Nanobody substitutions against a putative pyridoxamine 5'-phosphate oxidase domain protein

A loop tryptophan is the landmark of this site on the target, a pyridoxamine 5'-phosphate oxidase putative domain-containing protein from the Terrabacteria group. Nearby helices and strands complete the surface presented to the binder, a 121-residue nanobody. All structures and outcomes described here are computed predictions, plausible but untested by experiment.

Target sequence: MLEKSTTLTKGLLEIMPDPQPVTIVSVEGNPAHVVNTWSDSVQVIDDQTFLIPAAGMRSIEADVQKKSSPLTIAFGSKKFAGTDGMGRGYHVHATGEFLASGEYFDQMKANFPWLREVLVVHVTDVEQKI

Starting nanobody: QWQLVESGGGLVQAGGSLRLSCTASGFTFSSYNTGWYRQTAGNEREWVALILRGGSAHYADSVKGRFTISRDNAKNTVYLQMNSLKPEDTAVYYCTANVLIRGTLKPLTYWGQGTPVTVSS

Here is the predicted structure of the unmutated complex.
């Protein structure tokens, strides 16, 4: 049975440490703005909040900061069983904010010294896709 | 007890190459991001390179194109290949391993003792 929740699910939390590509989409652009990061750079704070170090991401930063655009974030791993064999995948719908200072920024900078800002992701819902 | 031990430092002429190694023990190395900082006398440590536990490599602008970081989790070792060395690269090089603990903002960071590198003109 596919997971569906308003919070980070156990199944998603299991795959996040696996260092797979993470795709972040904002639909404000034409074509849509898309950026990528790595799942093992994600820092989970609580069941609705995680942090991503941002080196670039200026297109989605503009969308989020100026237009309050929602984000869709895709996670996946072939190392975990989904509903139909090996391979588990999620879409996370969220809002975000970018921080260039403060406690989240200082802590993330210590572990990801190349970062320019921190993307704080506020989860709206989580959908398992496979 | 955890340990990070650097090796491979020394004296080299400008334009030359060195390969630094750092071997970890006493913790689960494959779960940590790992990398290198350097420090000259009277200055704060400067970040050089970091490689994530998943293998993604990142570099300070001053070393991009000249230095390559890599890791071998089976040997608990991180490497820094330093090519086209300049006198400005003269420093003590420190190995690090760090991880953010889920649910907290305080990173767990280990540091080695440092290995000196001198680049002569």
């Amino acid at each position: 049975m596919l997971e569906k929740s308003t919070t980070l699910t156990k199944g998603l939390l299991e795959i996040m440490p696996d260092p797979q590509p993470v795709t972040i989409v904002s639909v404000e652009g034409n074509p849509a703005h898309v950026v990528n990061t790595w799942s093992d750079s994600v820092q989970v704070i609580d069941d609705q909040t995680f942090l991503i170090p941002a080196a670039g991401m200026r297109s989605i930063e503009a969308d989020v900061q100026k237009k309050s655009s929602p984000l869709t974030i895709a996670f996946g791993s072939k190392k975990f069983a989904g509903t139909d064999g090996m391979g588990r995948g999620y879409h996370v719908h969220a809002t975000g904010e970018f921080l260039a200072s403060g406690e989240y920024f200082d802590q993330m900078k210590a572990n990801f010294p190349w970062l320019r800002e921190v993307l704080v992701v506020h989860v709206t819902d989580v959908e398992q896709k496979i | 007890q955890w340990q990070l031990v650097e090796s491979g430092g020394g004296l080299v002429q400008a334009g030359g190459s060195l390969r630094l190694s750092c071997t970890a023990s006493g913790f689960t190395f494959s779960s940590y991001n790992t990398g290198w900082y350097r420090q000259t006398a009277g200055n704060e440590r400067e970040w050089v390179a970091l490689i994530l536990r998943g293998g993604s490599a990142h570099y300070a602008d001053s070393v991009k194109g000249r230095f390559t970081i890599s890791r071998d989790n089976a040997k608990n070792t991180v490497y820094l290949q330093m090519n086209s060395l300049k006198p400005e690269d003269t420093a003590v090089y420190y190995c690090t391993a760090n991880v953010l603990i889920r649910g907290t903002l305080k990173p767990l960071t280990y540091w080695g003792q440092g290995t000196p590198v001198t680049v002569s003109s």

Numbering is sequential along each chain and follows no antibody scheme. Initially, the binder's framework Trp47 and CDR2 residues Leu50, Leu52 and His58 gather around target Trp114, while CDR3 reaches target Gln43, Val44 and Asn111.

L100Q yields a binder predicted to grip the target about as firmly as the starting design. In CDR3, leucine rests against target Gln43 and Asn111, whereas glutamine hydrogen-bonds to Gln43 and leaves Asn111. The exchange appears even and is not kept.

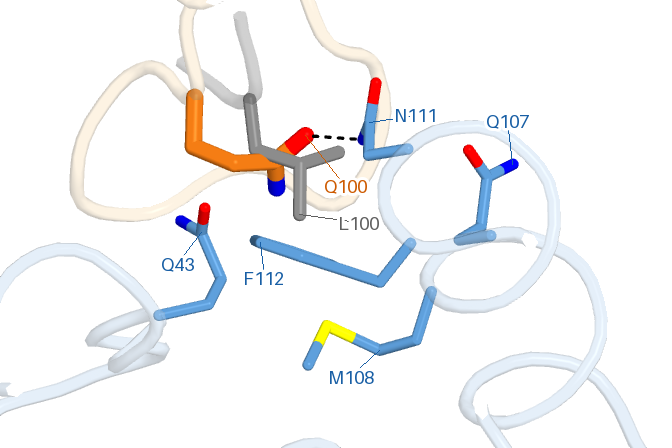
L100Q beside target Gln43, Asn111 and Phe112, with the old side chain gray, the new one orange and target residues blue. Dashes in these pictures mark polar contacts in a single prediction; only those that persist from model to model count as bonds in the text.

For the variant with R53I and N98L, the predicted strength of binding shrinks. Arg53 in CDR2 had contacted target Asp40, and Asn98 in CDR3 target Asn111. Hydrocarbon side chains may suit these polar partners poorly, but the variant cannot be placed reliably on the target.

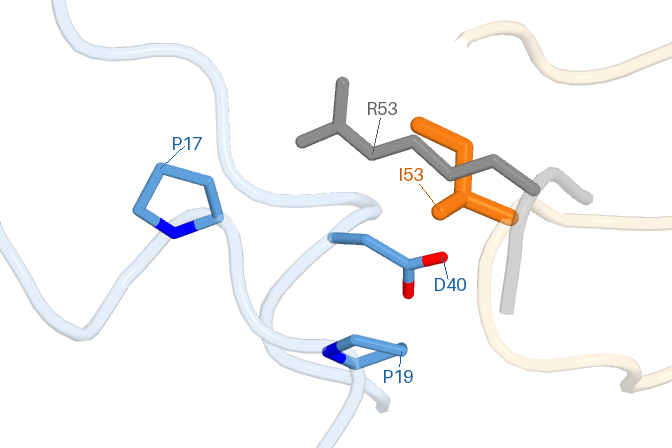
R53I near target Pro17 and Asp40, with the variant laid onto the earlier design's pose.

When R53Q and T109I are introduced, modelled binding improves. Binder Gln53 trades contact with target Asp40 for a hydrogen bond to the Pro17 backbone. In CDR3, Ile109 grazes target Ala110, where threonine had no stable partner, and Arg102 gains a hydrogen bond to the backbone of target Leu13. Both substitutions are carried forward.

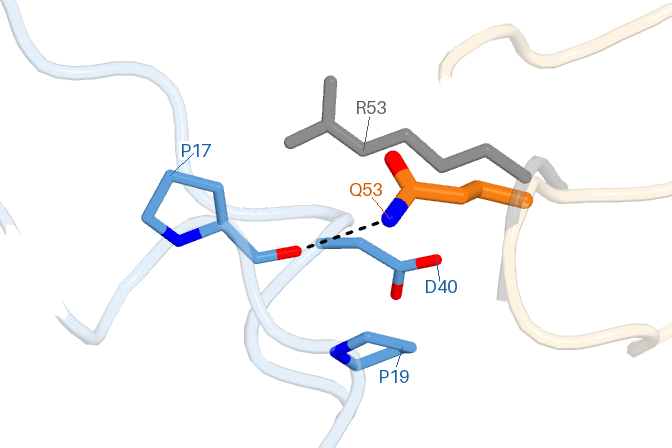
R53Q near target Pro17, Pro19 and Asp40.

The sequence containing L100G is predicted to bind far more loosely than the best design so far. Leucine had lain against target Gln43, Asn111 and Phe112, and without it no dependable binding arrangement emerges. Glycine probably both empties that space and loosens CDR3.

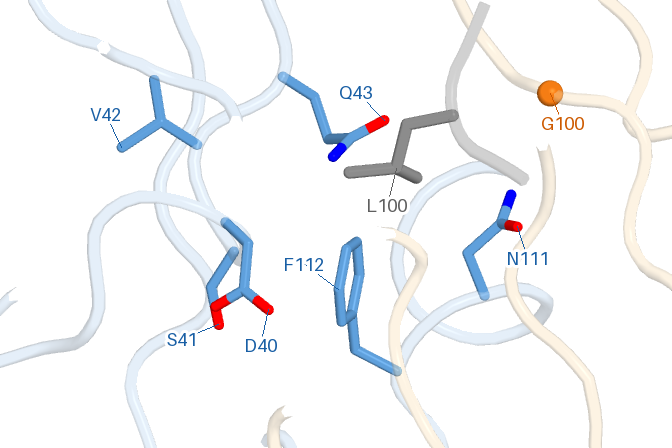
L100G beside target Gln43, Asn111 and Phe112.

With L50Q and L100Q together, predicted binding improves. Binder Gln50 keeps leucine's contact with target Trp114 and adds hydrogen bonds to that residue and the Asn111 backbone. Binder Gln100 gives up target Asn111 but bonds to the Asp40 backbone. Elsewhere, binder Asn98 gains a bond to the target's Asn111 backbone, and binder Leu52 leaves Trp114. Since L100Q alone was neutral earlier, Gln50 may be the main contributor, although it is never tested alone. Both substitutions are kept.

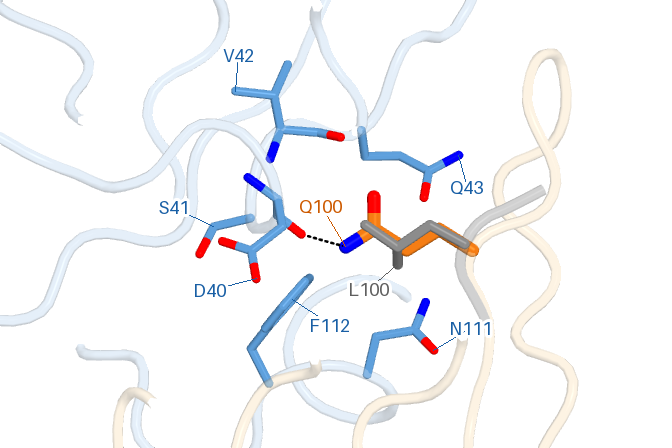
L100Q beside target Asp40, Gln43 and Phe112.

Were the binder to take on Q100Y, the expected result would be weaker binding. Tyrosine lies against target Gln43 and Asn111 but lacks glutamine's Phe112 contact and Asp40 backbone bond. The rigid ring seems less able to reach these partners.

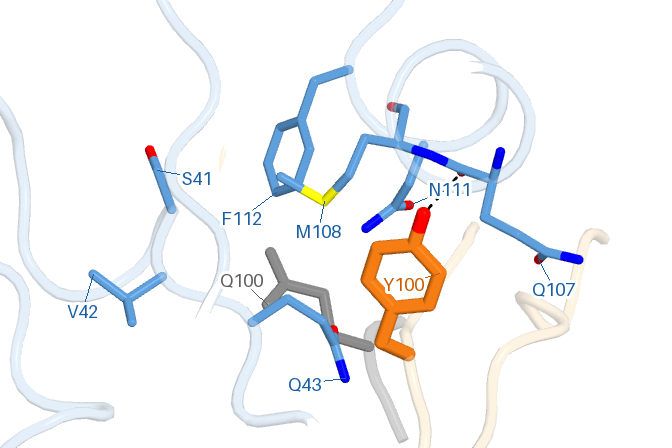
Q100Y beside target Gln43, Asn111 and Phe112.

Combining N33L with R102E yields a binder predicted to grip far less firmly than the best design so far. In CDR1, Leu33 sits more fully against target Phe112 than asparagine did. Glu102, however, loses arginine's hold on target Leu13 and Val44, and the hydrogen bonds from binder Gln100 and Gly103 to the target backbone disappear. The charge reversal may dislodge this stretch of CDR3.

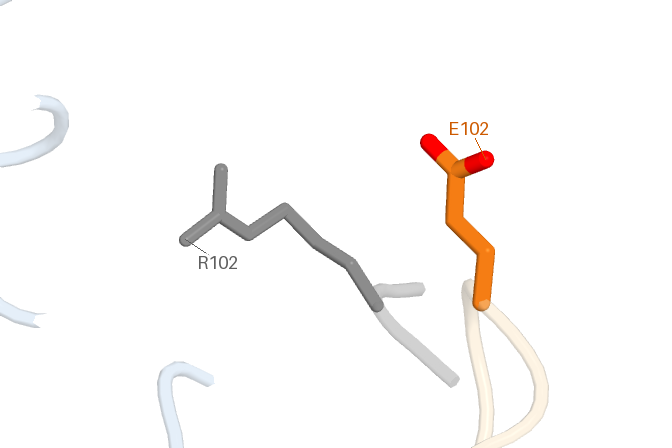
R102E, with the old binder laid onto the new pose and no target residue close enough to draw.

For the design with N98D and R102Y, computed binding strength falls sharply. Binder Asn98 had hydrogen-bonded to target Asn111, and binder Arg102 to the target's Leu13 backbone. Aspartate lacks the amide's hydrogen-bond donor and tyrosine lacks arginine's flexible reach, but the modelled complex is too uncertain to confirm either explanation.

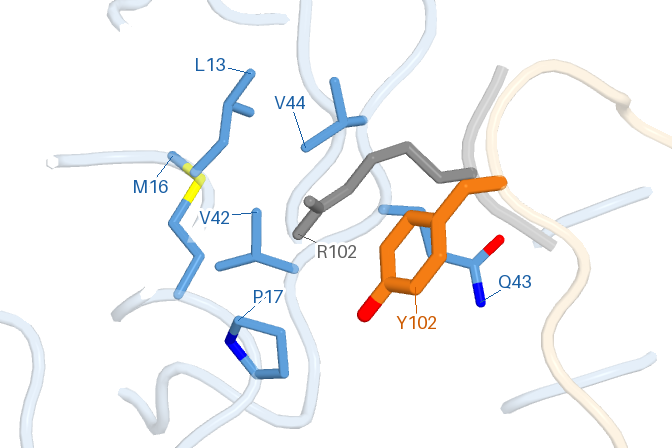
R102Y near target Leu13, Met16 and Val44.

When G103P and L108H enter CDR3, predicted binding is weakened. Gly103 had formed a backbone-to-backbone hydrogen bond with target Val44. Proline, which has no backbone NH, merely rests on target Gln43 and Val44, and neighbouring binder Arg102 loses target Leu13. Binder position 108 has no lasting contact before or after, so proline is the likelier cause.

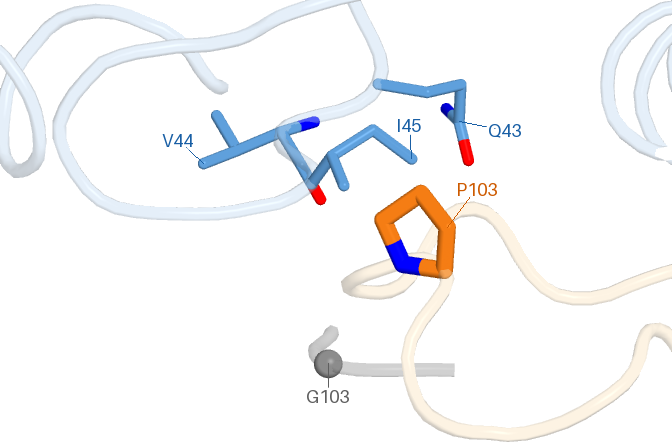
G103P beside target Gln43, Val44 and Ile45, with the old binder laid onto the new pose.

The sequence containing N98P and R102K binds much more loosely in the model. Pro98 only brushes target Ala110 and Asn111, without asparagine's hydrogen bonds. Lys102 keeps the positive charge yet loses target Leu13 and Val44, and binder Gln100 and Gly103 again lose their bonds. Charge alone appears insufficient to preserve arginine's contacts, although proline could also distort the loop.

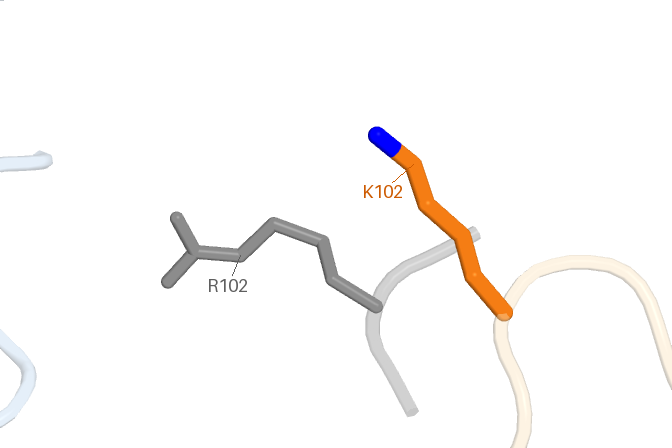
R102K, with the old binder laid onto the new pose and no target residue within drawing range.

With Q53N and H58Y, predicted binding is essentially unaffected. The shorter Asn53 retains target Asp40 but drops the Pro17 bond, while Tyr58 lies on target Trp114 as histidine did. New hydrogen bonds, from binder Ser56 to target Trp38 and binder Gln100 to the target's Val42 backbone, may compensate. Neither substitution is retained.

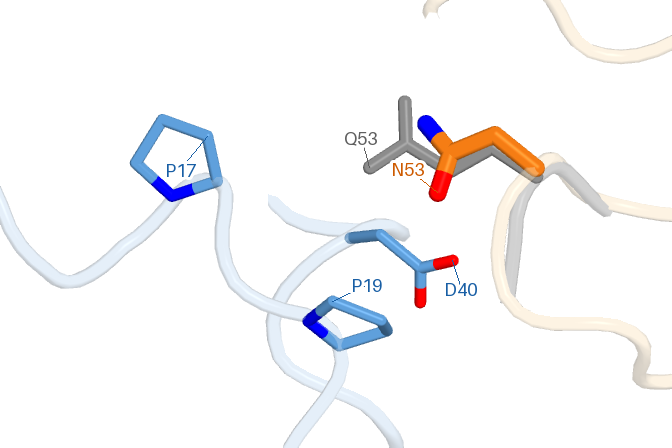
Q53N near target Pro17, Pro19 and Asp40.

Were the binder to adopt R102L, binding would be expected to weaken. Leucine keeps none of arginine's contacts with target Leu13 and Val44, and binder Gln100 and Gly103 lose their bonds to the target backbone. This single substitution suggests that arginine's long, hydrogen-bonding side chain anchors the surrounding loop.

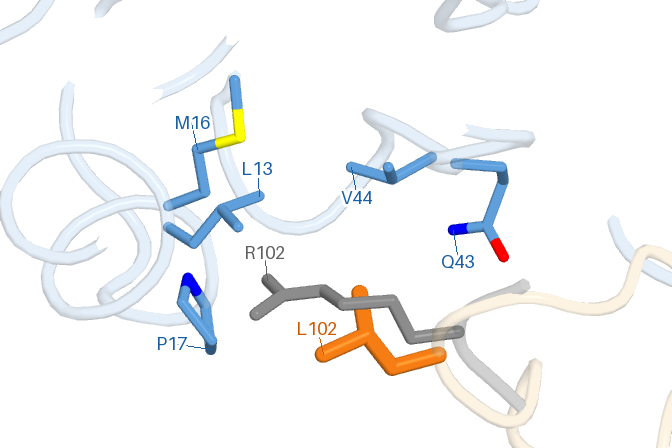
R102L near target Leu13, Gln43 and Val44.

Pairing N33V with I109V yields a binder with a far weaker predicted grip. Val33 loses asparagine's light touch on target Phe112, and Val109, one carbon smaller than isoleucine, no longer holds target Ala110. Binder Asn98, Gln100 and Pro107 also shed contacts, suggesting a wider CDR3 shift that cannot be assigned to either substitution.

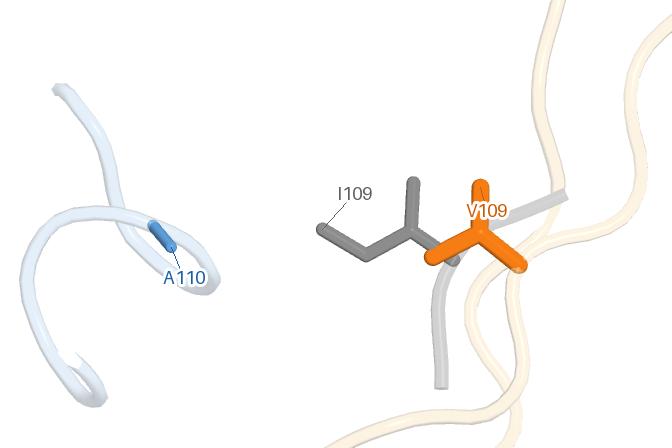
I109V beside target Ala110.

For the Q53R variant, the predicted strength of binding grows, and the restored arginine is kept. Like glutamine, it bonds to the backbone of target Pro17 and rests on Asp40, so the contacts do not explain the gain. Attraction to the negative aspartate is one possibility. The result also hints that T109I drove the earlier gain alongside R53Q.

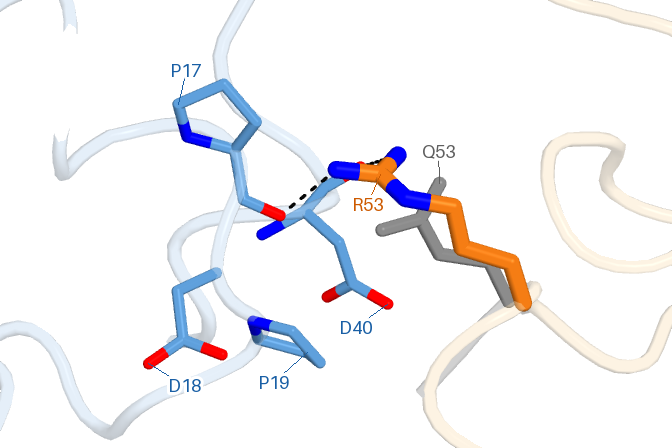
Q53R near target Pro17, Asp18 and Asp40.

When S56D and N98L are introduced into the best design so far, modelled binding is weakened. In CDR2, Asp56 skims target Trp38 just as serine did, while Leu98 in CDR3 forfeits the hydrogen bonds to target Asn111. Binder Arg53 gains a salt bridge to target Asp40, but binder Leu52, Gly54 and Gln100 lose contacts. The missing amide at position 98 is a plausible cause.

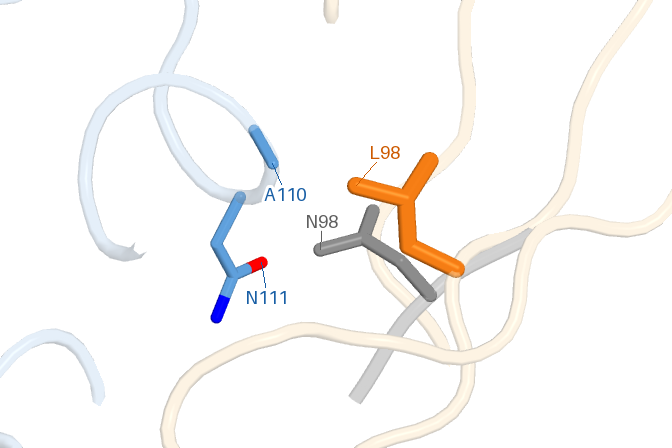
N98L beside target Ala110 and Asn111.

The best design overall is the one produced by Q53R. It differs from the start by L50Q, L100Q and T109I, has a confidently modelled interface, and is predicted to bind far better.

Final sequence: QWQLVESGGGLVQAGGSLRLSCTASGFTFSSYNTGWYRQTAGNEREWVAQILRGGSAHYADSVKGRFTISRDNAKNTVYLQMNSLKPEDTAVYYCTANVQIRGTLKPLIYWGQGTPVTVSS

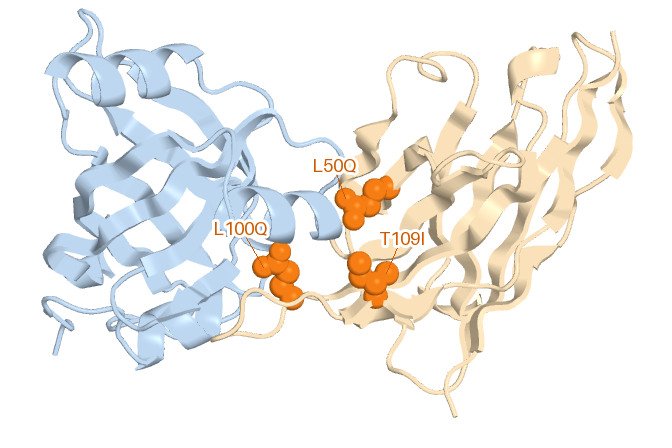
The final complex, with the target pale blue, the binder pale orange and side chains that differ from the start as orange spheres.

The predictions favor a binder that surrounds target Trp114 while hydrogen-bonding to exposed target backbone. Binder Trp47 and His58 supply rings against the tryptophan, and Gln50 adds an amide that both contacts and bonds to it. Arginine is preferred at binder position 53, beside target Asp40, and at 102, reaching target Leu13. Elsewhere in CDR3, the favored residues are Asn98 against target Asn111, glutamine or leucine at 100 against target Gln43, Gly103 pairing with target Val44, and Ile109 on target Ala110.

The predictions disfavor glycine or tyrosine at binder position 100 and every tested replacement of Arg102. Replacing Asn98, placing proline at 103 and shortening Ile109 also look unfavorable, although that evidence comes only from paired substitutions.